Editing a nanobody against a DUF309 protein

The target is the DUF309 domain-containing protein from Tautonia sociabilis: MPPFTYIPGGPWPRPSLGAAGLLAGKSPRGEIPPIGEEHGASSPAFRLGVRLYNAGYYWEAHEAWETLWHAIGRTGPTADVLKGLITLAAAGVKVRQGQPRGVATHAGRAAVLFRASRERTGRDRLLGIDLVGLEAVALRVAARPPVGPGPEAGVVPGLLGPPIEPLSEE

The starting nanobody, numbered sequentially along the chain: EVQLVESGGGLVQPGGSLRLSCAASGGSISSFDVGWFRQAPGKEREFVAAIDVARDIKAYADSVKGRFTISADNSKNTAYLQMNSLKPEDTAVYYCAKLDDDAGGDWGQGTLVTVSS

Co-folded model of the target and the binder:
Amino acid sequence: MPPFTYIPGGPWPRPSLGAAGLLAGKSPRGEIPPIGEEHGASSPAFRLGVRLYNAGYYWEAHEAWETLWHAIGRTGPTADVLKGLITLAAAGVKVRQGQPRGVATHAGRAAVLFRASRERTGRDRLLGIDLVGLEAVALRVAARPPVGPGPEAGVVPGLLGPPIEPLSEE
Amino acid sequence: EVQLVESGGGLVQPGGSLRLSCAASGGSISSFDVGWFRQAPGKEREFVAAIDVARDIKAYADSVKGRFTISADNSKNTAYLQMNSLKPEDTAVYYCAKLDDDAGGDWGQGTLVTVSS
């Protein structure tokens, strides 16, 4: 993994498909990822997004999850969780850009998406992840946008809160 | 270039109600998500409520659940925050914002809500 993450307007180039570990040069931009919803732990794009997010690669996590989100048709409770994760990662990019309004608006949207999935399914966990915890993180970030290092610094994990730890599904 | 303008603030007694409006211009309110935020004097800005207008999906901060209702009316291109059972702690300037906005621009002017005897 490179020592930096992409931040629009920052000094670092947009990573090549092979440089950030995202799609590792094996899945050129525009290539269709594996199709269909599977167990959260079994989806390569979902797992890559989790690893990237937890390591502070917010832009790259956003891209990994967005690819999966498109592949599953962008509607339904699982799509809402993925879009919530995409949007929360975008809030992380906004932290690195020093844009607290953007942090608050993106995190607020993520909270709506996690809430939507909980309300429509009656479930507090989907893709093996804790939606109650994620909604709480998003609400906290929206209320008190964290301050992170500027775009010139290397990657920094944990700017939005604790890591996402999916349970294995059987 | 969508702009949002807040209105409907005022002075109200504890236990009273107010309805805030968030009027959109330059685009359809159904093309983006809308959030309400508030800032009391000397305090940090606080998330209040959000709505995905197209899908009517709503979320609320714990401090306002059961008392506040966010909604939208596409025919009037306006989102609303119905505030019931108001408390002195709800005194703040209220702001609405487009939640999809990537711009780092400033908040709008806001609308003042004062809850006092």

All structures and binding outcomes here are computed predictions rather than measurements.

The first design makes the CDR3 edit D101S, and predicted affinity falls. The nanobody's Asp101 forms a salt bridge with target Arg101, whereas serine makes a backbone hydrogen bond to target Thr105. Binder Ile57 and Asp100 also lose their packing against target Val112 and Arg109, so the cost may extend beyond the missing charge pair.

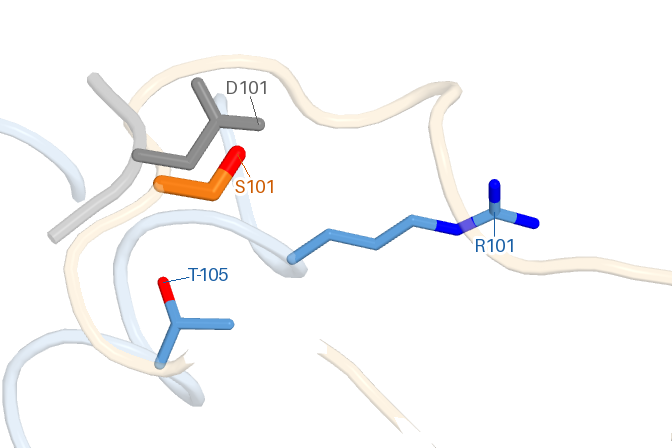
D101S beside target Arg101 and Thr105, with the old side chain gray, the new one orange and target residues blue. These views use one predicted model apiece and draw its polar contacts as dashes; some don't hold up in repeat predictions, and the text doesn't count them.

Back on the starting sequence, I57T+D100N+A103D gives a predicted loss. In CDR2, Ile57 rests against target Val112 and Ala116, but the smaller threonine only grazes Ala116. In CDR3, Asn100 stays against target Arg109 without the aspartate's salt bridge, and Asp103 makes only glancing contacts. Framework Phe37 also slips off target Thr105. No single edit can be blamed.

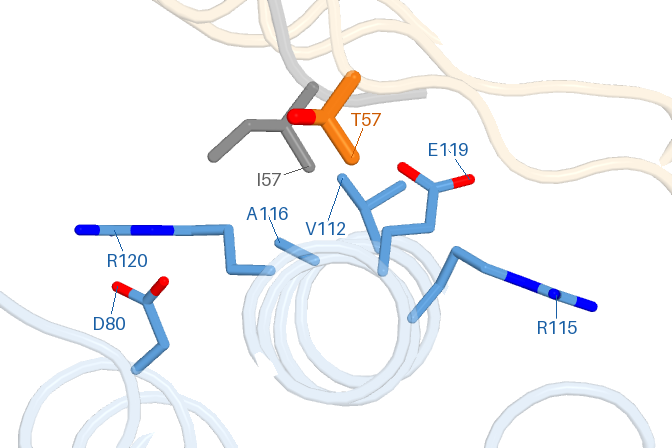
I57T near target Val112, Arg115, Ala116 and Glu119.

With D100Y alone, the modelled interaction gets weaker. Tyrosine gives up both the salt bridge and the packing with target Arg109, and its ring merely brushes that residue, Thr105 and His106. The added bulk apparently finds nothing useful to do.

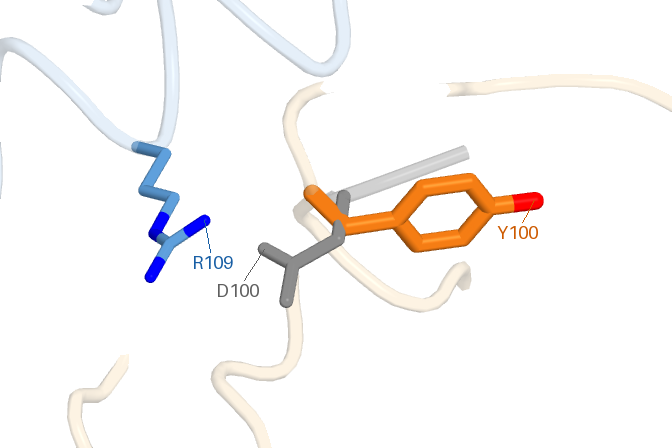
D100Y beside target Arg109.

D33T+I57T+D100N is predicted to boost binding, and it becomes the best design so far. This comes despite losing the salt bridges to target Arg109 from both Asp33, in CDR1, and Asp100. Thr57 now lies against target Val112, Arg115 and Ala116 and hydrogen-bonds to Glu119, a good use of a side chain with both a methyl and a hydroxyl. Binder Leu99 and Trp107 gain packing against target Gly108 and Thr105, which suggests closer seating. I57T and D100N also appeared in the earlier losing trio, so their effect seems to depend on the accompanying edits, and none is isolated here.

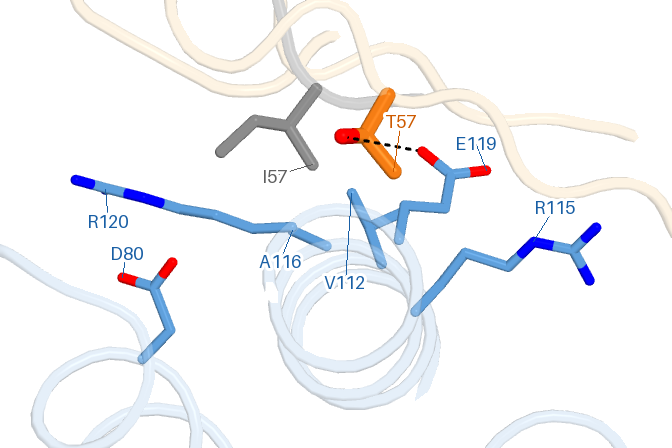
I57T with target Val112, Arg115, Ala116 and Glu119.

Building on these three edits, N100W brings a large predicted loss. Asparagine sits against target Arg109, and tryptophan extends the contact to Thr87 and His106. However, binder Trp107 comes away from target Thr105, and binder Arg55 ends up near the like-charged Arg109. Accommodating the ring may unsettle the rest of the interface.

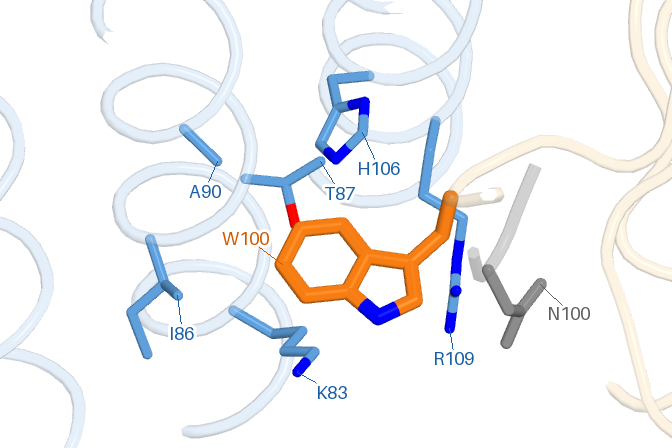
N100W among target Thr87, His106 and Arg109.

Changing CDR2 with R55Y+T57Y+K58R makes the nanobody much less likely to bind, by the model. Tyr55 cannot reproduce the arginine's salt bridge with target Asp80. Tyr57 keeps target Ala116 and hydrogen-bonds to Arg120, but abandons Val112, Arg115 and Glu119, while position 58 stays peripheral. Framework Glu44 gains a salt bridge to target Arg144, which evidently does not compensate.

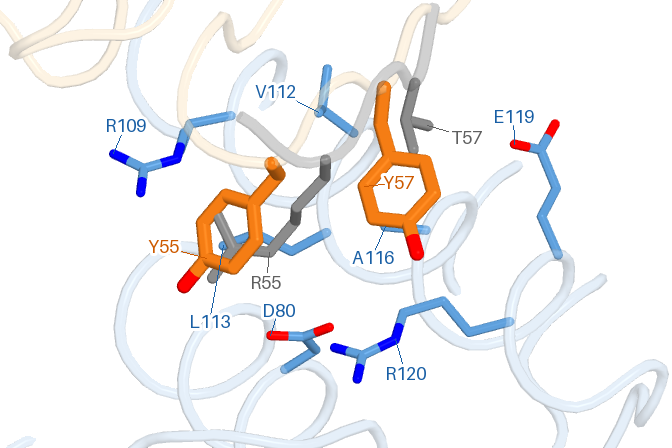
T57Y and R55Y near target Asp80, Ala116, Glu119 and Arg120.

Predicted affinity falls with T57V+K58W+A103Q. Valine has threonine's shape without its hydroxyl, and it loses the hydrogen bond to target Glu119 along with the Val112 contact. Trp58 only skims target Arg115, as lysine did, and Gln103 adds a backbone hydrogen bond to target His106. The change at 57 is a plausible cause, though the edits cannot be separated.

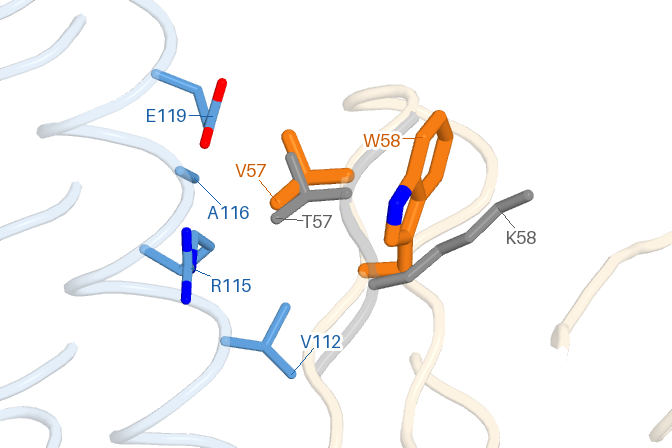
T57V and K58W near target Val112, Arg115, Ala116 and Glu119.

D101W is predicted to diminish binding sharply. In the best design so far, Asp101 only brushes target His106, yet with tryptophan the complex cannot be placed reliably. The ring may be too large for this part of CDR3, but there are no trustworthy contacts to confirm that.

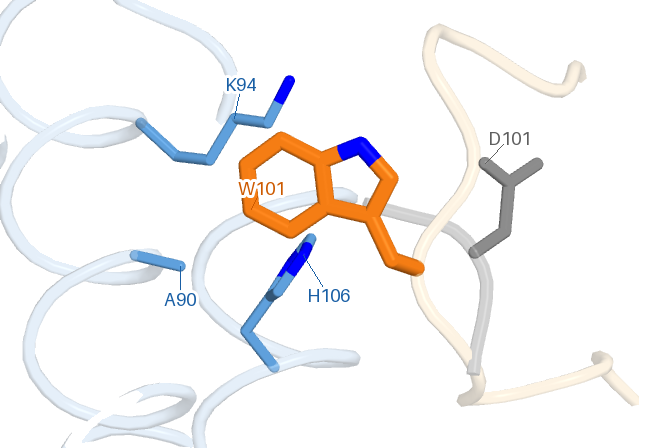
D101W with target Ala90, Lys94 and His106.

The neighbouring edit, D102E, leaves predicted affinity about the same, and Asp102 stays. Its backbone hydrogen bond to target Lys94 gives way to light contact with Lys94 and His106. Either that bond contributes little or keeping the negative charge is enough.

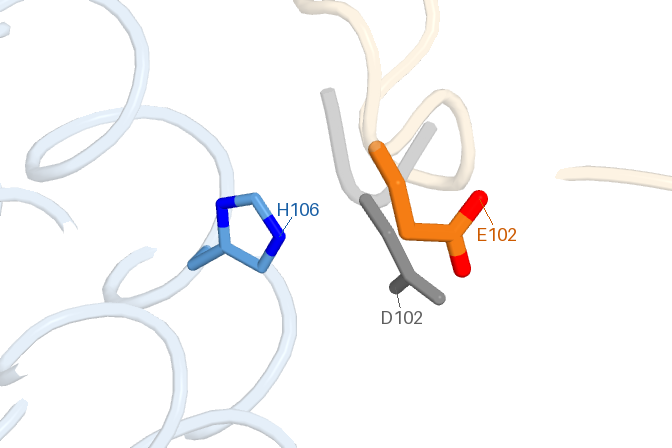
D102E beside target His106.

A103D on its own yields a predicted gain and is carried into the best design so far. Alanine has no consistent partner, while aspartate reaches the edges of target Lys94 and Arg101. No salt bridge appears, so the likeliest explanation is a looser attraction to this positive patch. The same edit was part of a losing combination earlier, which shows how little a group's result says about each member.

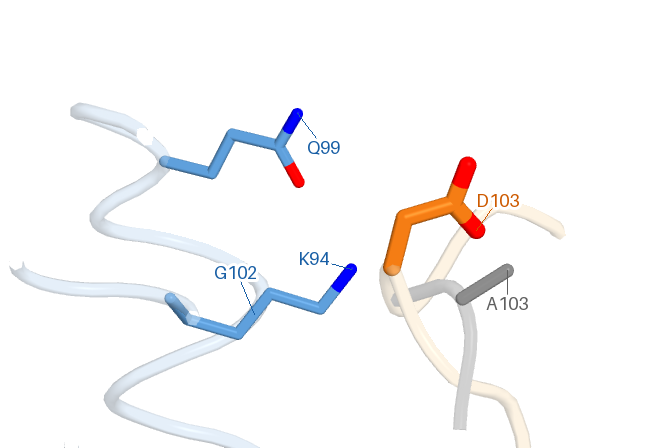
A103D near target Lys94, Gln99 and Gly102.

With Asp103 in place, D52L+R55I+T57K makes the modelled interaction far weaker, and no dependable binding arrangement emerges. The edits replace the CDR2 residues that engage the target: Asp52 against Val112, Arg55 paired with Asp80, and Thr57 bonded to Glu119. Disturbing them together probably removes this loop's grip.

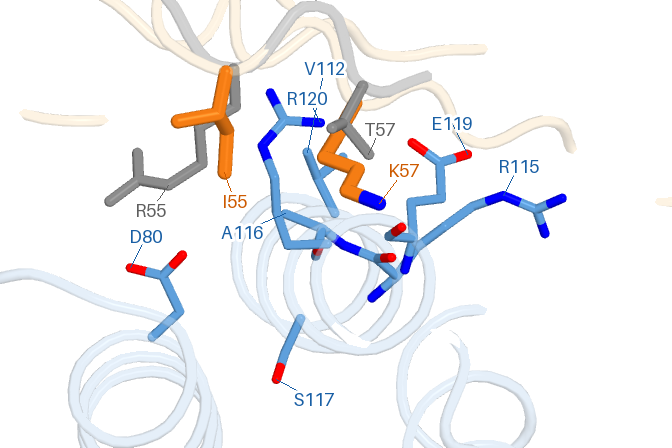
T57K and R55I, laid onto the earlier design's pose, near target Asp80, Val112, Ala116 and Glu119.

D101S, tried again in this background, produces essentially no predicted change and is not kept. Asp101 now only skims target Thr105 and His106, and serine skims His106. Unlike in the starting design, there is no salt bridge with target Arg101 to lose, which may be why the same edit is now tolerated.

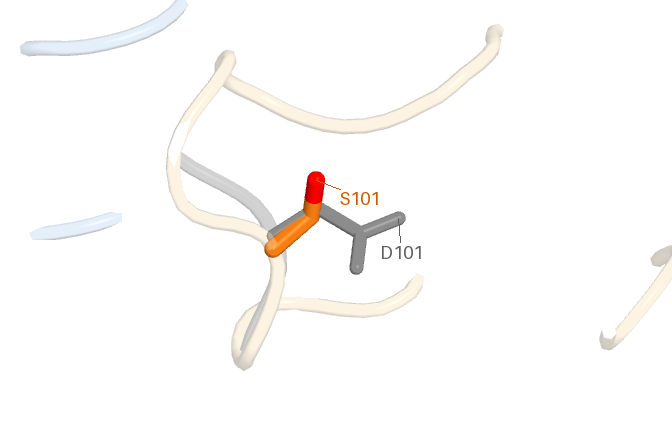
D101S, with no target residue close enough to be drawn.

For R55S, the predicted loss is large. Arginine lies along target Asp80 and Ala116 and forms a salt bridge with Asp80, whereas the short, neutral serine keeps no consistent contact. Binder Thr33 settles against target Arg109, to little apparent benefit. This single edit points directly to Arg55 as an anchor.

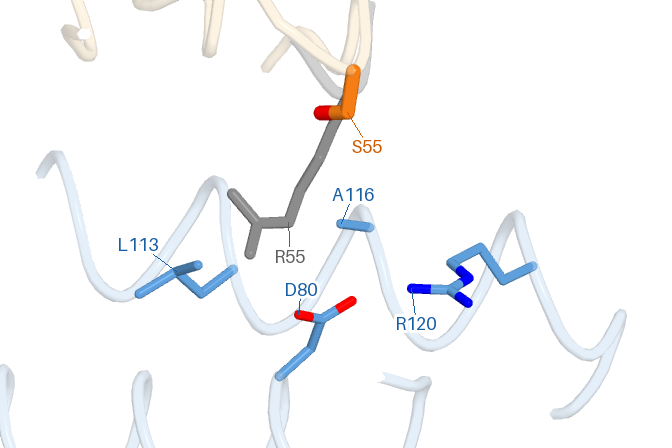
R55S near target Asp80, Leu113, Ala116 and Arg120.

Predicted affinity drops steeply with K58H+D101I+G104S. His58 and Ser104 stay at the margins, while Ile101 presses against target His106 with a backbone hydrogen bond, and binder Asp103 gains a salt bridge to target Arg101. Against that, binder Arg55 leaves target Ala116, binder Asn100 leaves target Arg109, and framework Lys65 approaches the like-charged target Arg115. The local gains may come at the price of a poorer overall fit.

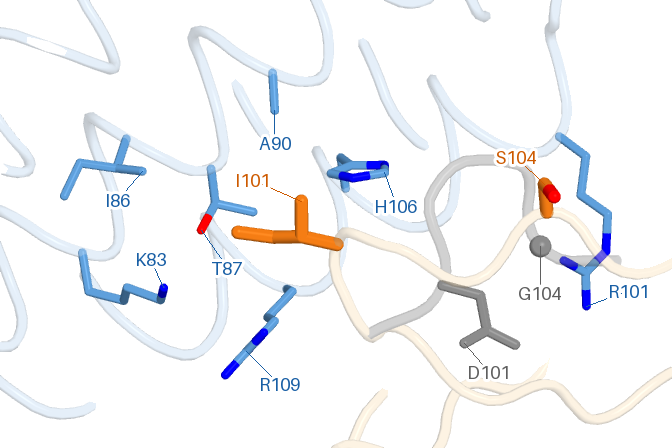
D101I and G104S, with the old binder laid onto the new pose, near target Arg101, His106 and Arg109.

R55H leaves the nanobody far less likely to bind, by the model. Histidine loses the contacts with target Asp80 and Ala116 and finds no lasting replacement. It is shorter than arginine and mostly uncharged at neutral pH, so the position seems to need reach, positive charge or both.

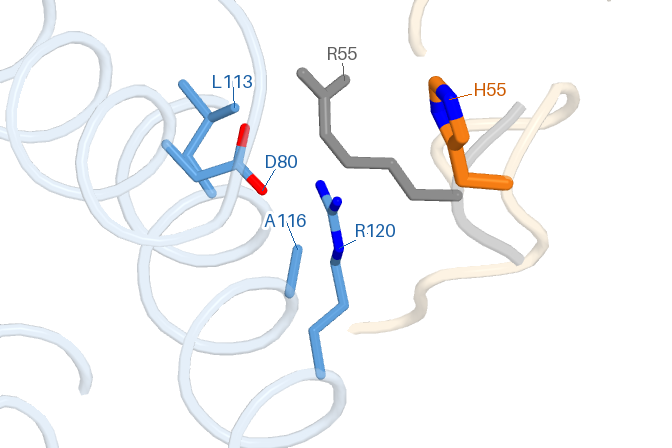
R55H near target Asp80, Leu113, Ala116 and Arg120.

The combination R55D+T57V+D101T gives a large predicted loss. Asp55 forms a salt bridge with target Arg120 in place of the one to Asp80. Val57 keeps threonine's packing but cannot hydrogen-bond to target Glu119, and Thr101 only grazes target His106. The blame cannot be apportioned, but the result fits every other replacement of Arg55.

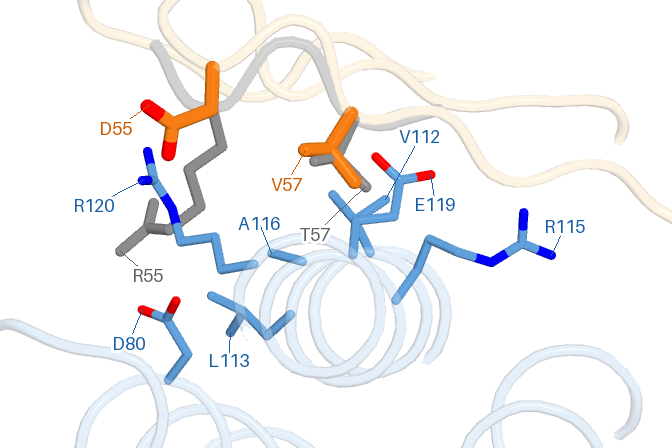
T57V and R55D near target Asp80, Val112, Glu119 and Arg120.

The best design overall carries D33T+I57T+D100N+A103D, a large predicted gain over the start, with moderate confidence in the modelled interface: EVQLVESGGGLVQPGGSLRLSCAASGGSISSFTVGWFRQAPGKEREFVAAIDVARDTKAYADSVKGRFTISADNSKNTAYLQMNSLKPEDTAVYYCAKLNDDDGGDWGQGTLVTVSS

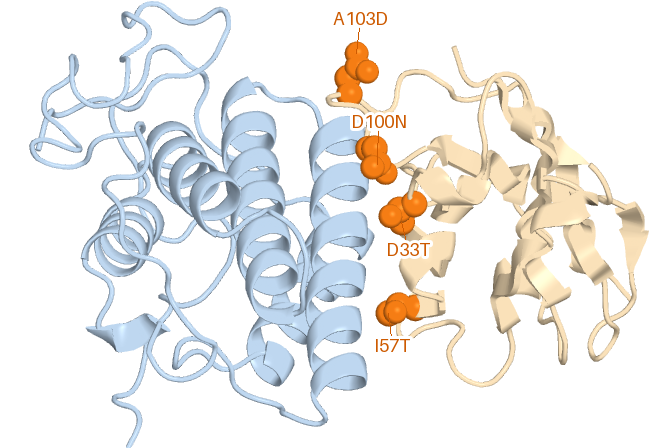
The whole final complex, with the target pale blue, the binder pale orange and side chains that differ from the start as orange spheres.

On this helical face of the target, the predictions favor a long, positive side chain at binder position 55, with arginine reaching target Asp80. At 57 they favor threonine, which can cover target Val112, Arg115 and Ala116 while hydrogen-bonding to Glu119, although it was never tested alone. Nonpolar contact comes from binder Phe37 against target Ala104 and Thr105, Phe47 against Gly108, Leu139 and Ala142, and Leu99 against Thr105, Gly108 and Arg109. None of these three was varied, so their importance is inferred from the structure.

In CDR3, the predictions favor a compact polar residue at 100 beside target Arg109, with no salt bridge required, and aspartate at 103 near target Lys94 and Arg101. Position 102 accepts either acid, and 101 tolerates serine where it has no salt bridge to lose. They argue against replacing Arg55, putting large aromatic rings at 100 or 101, and accepting new local contacts that come with lost packing elsewhere.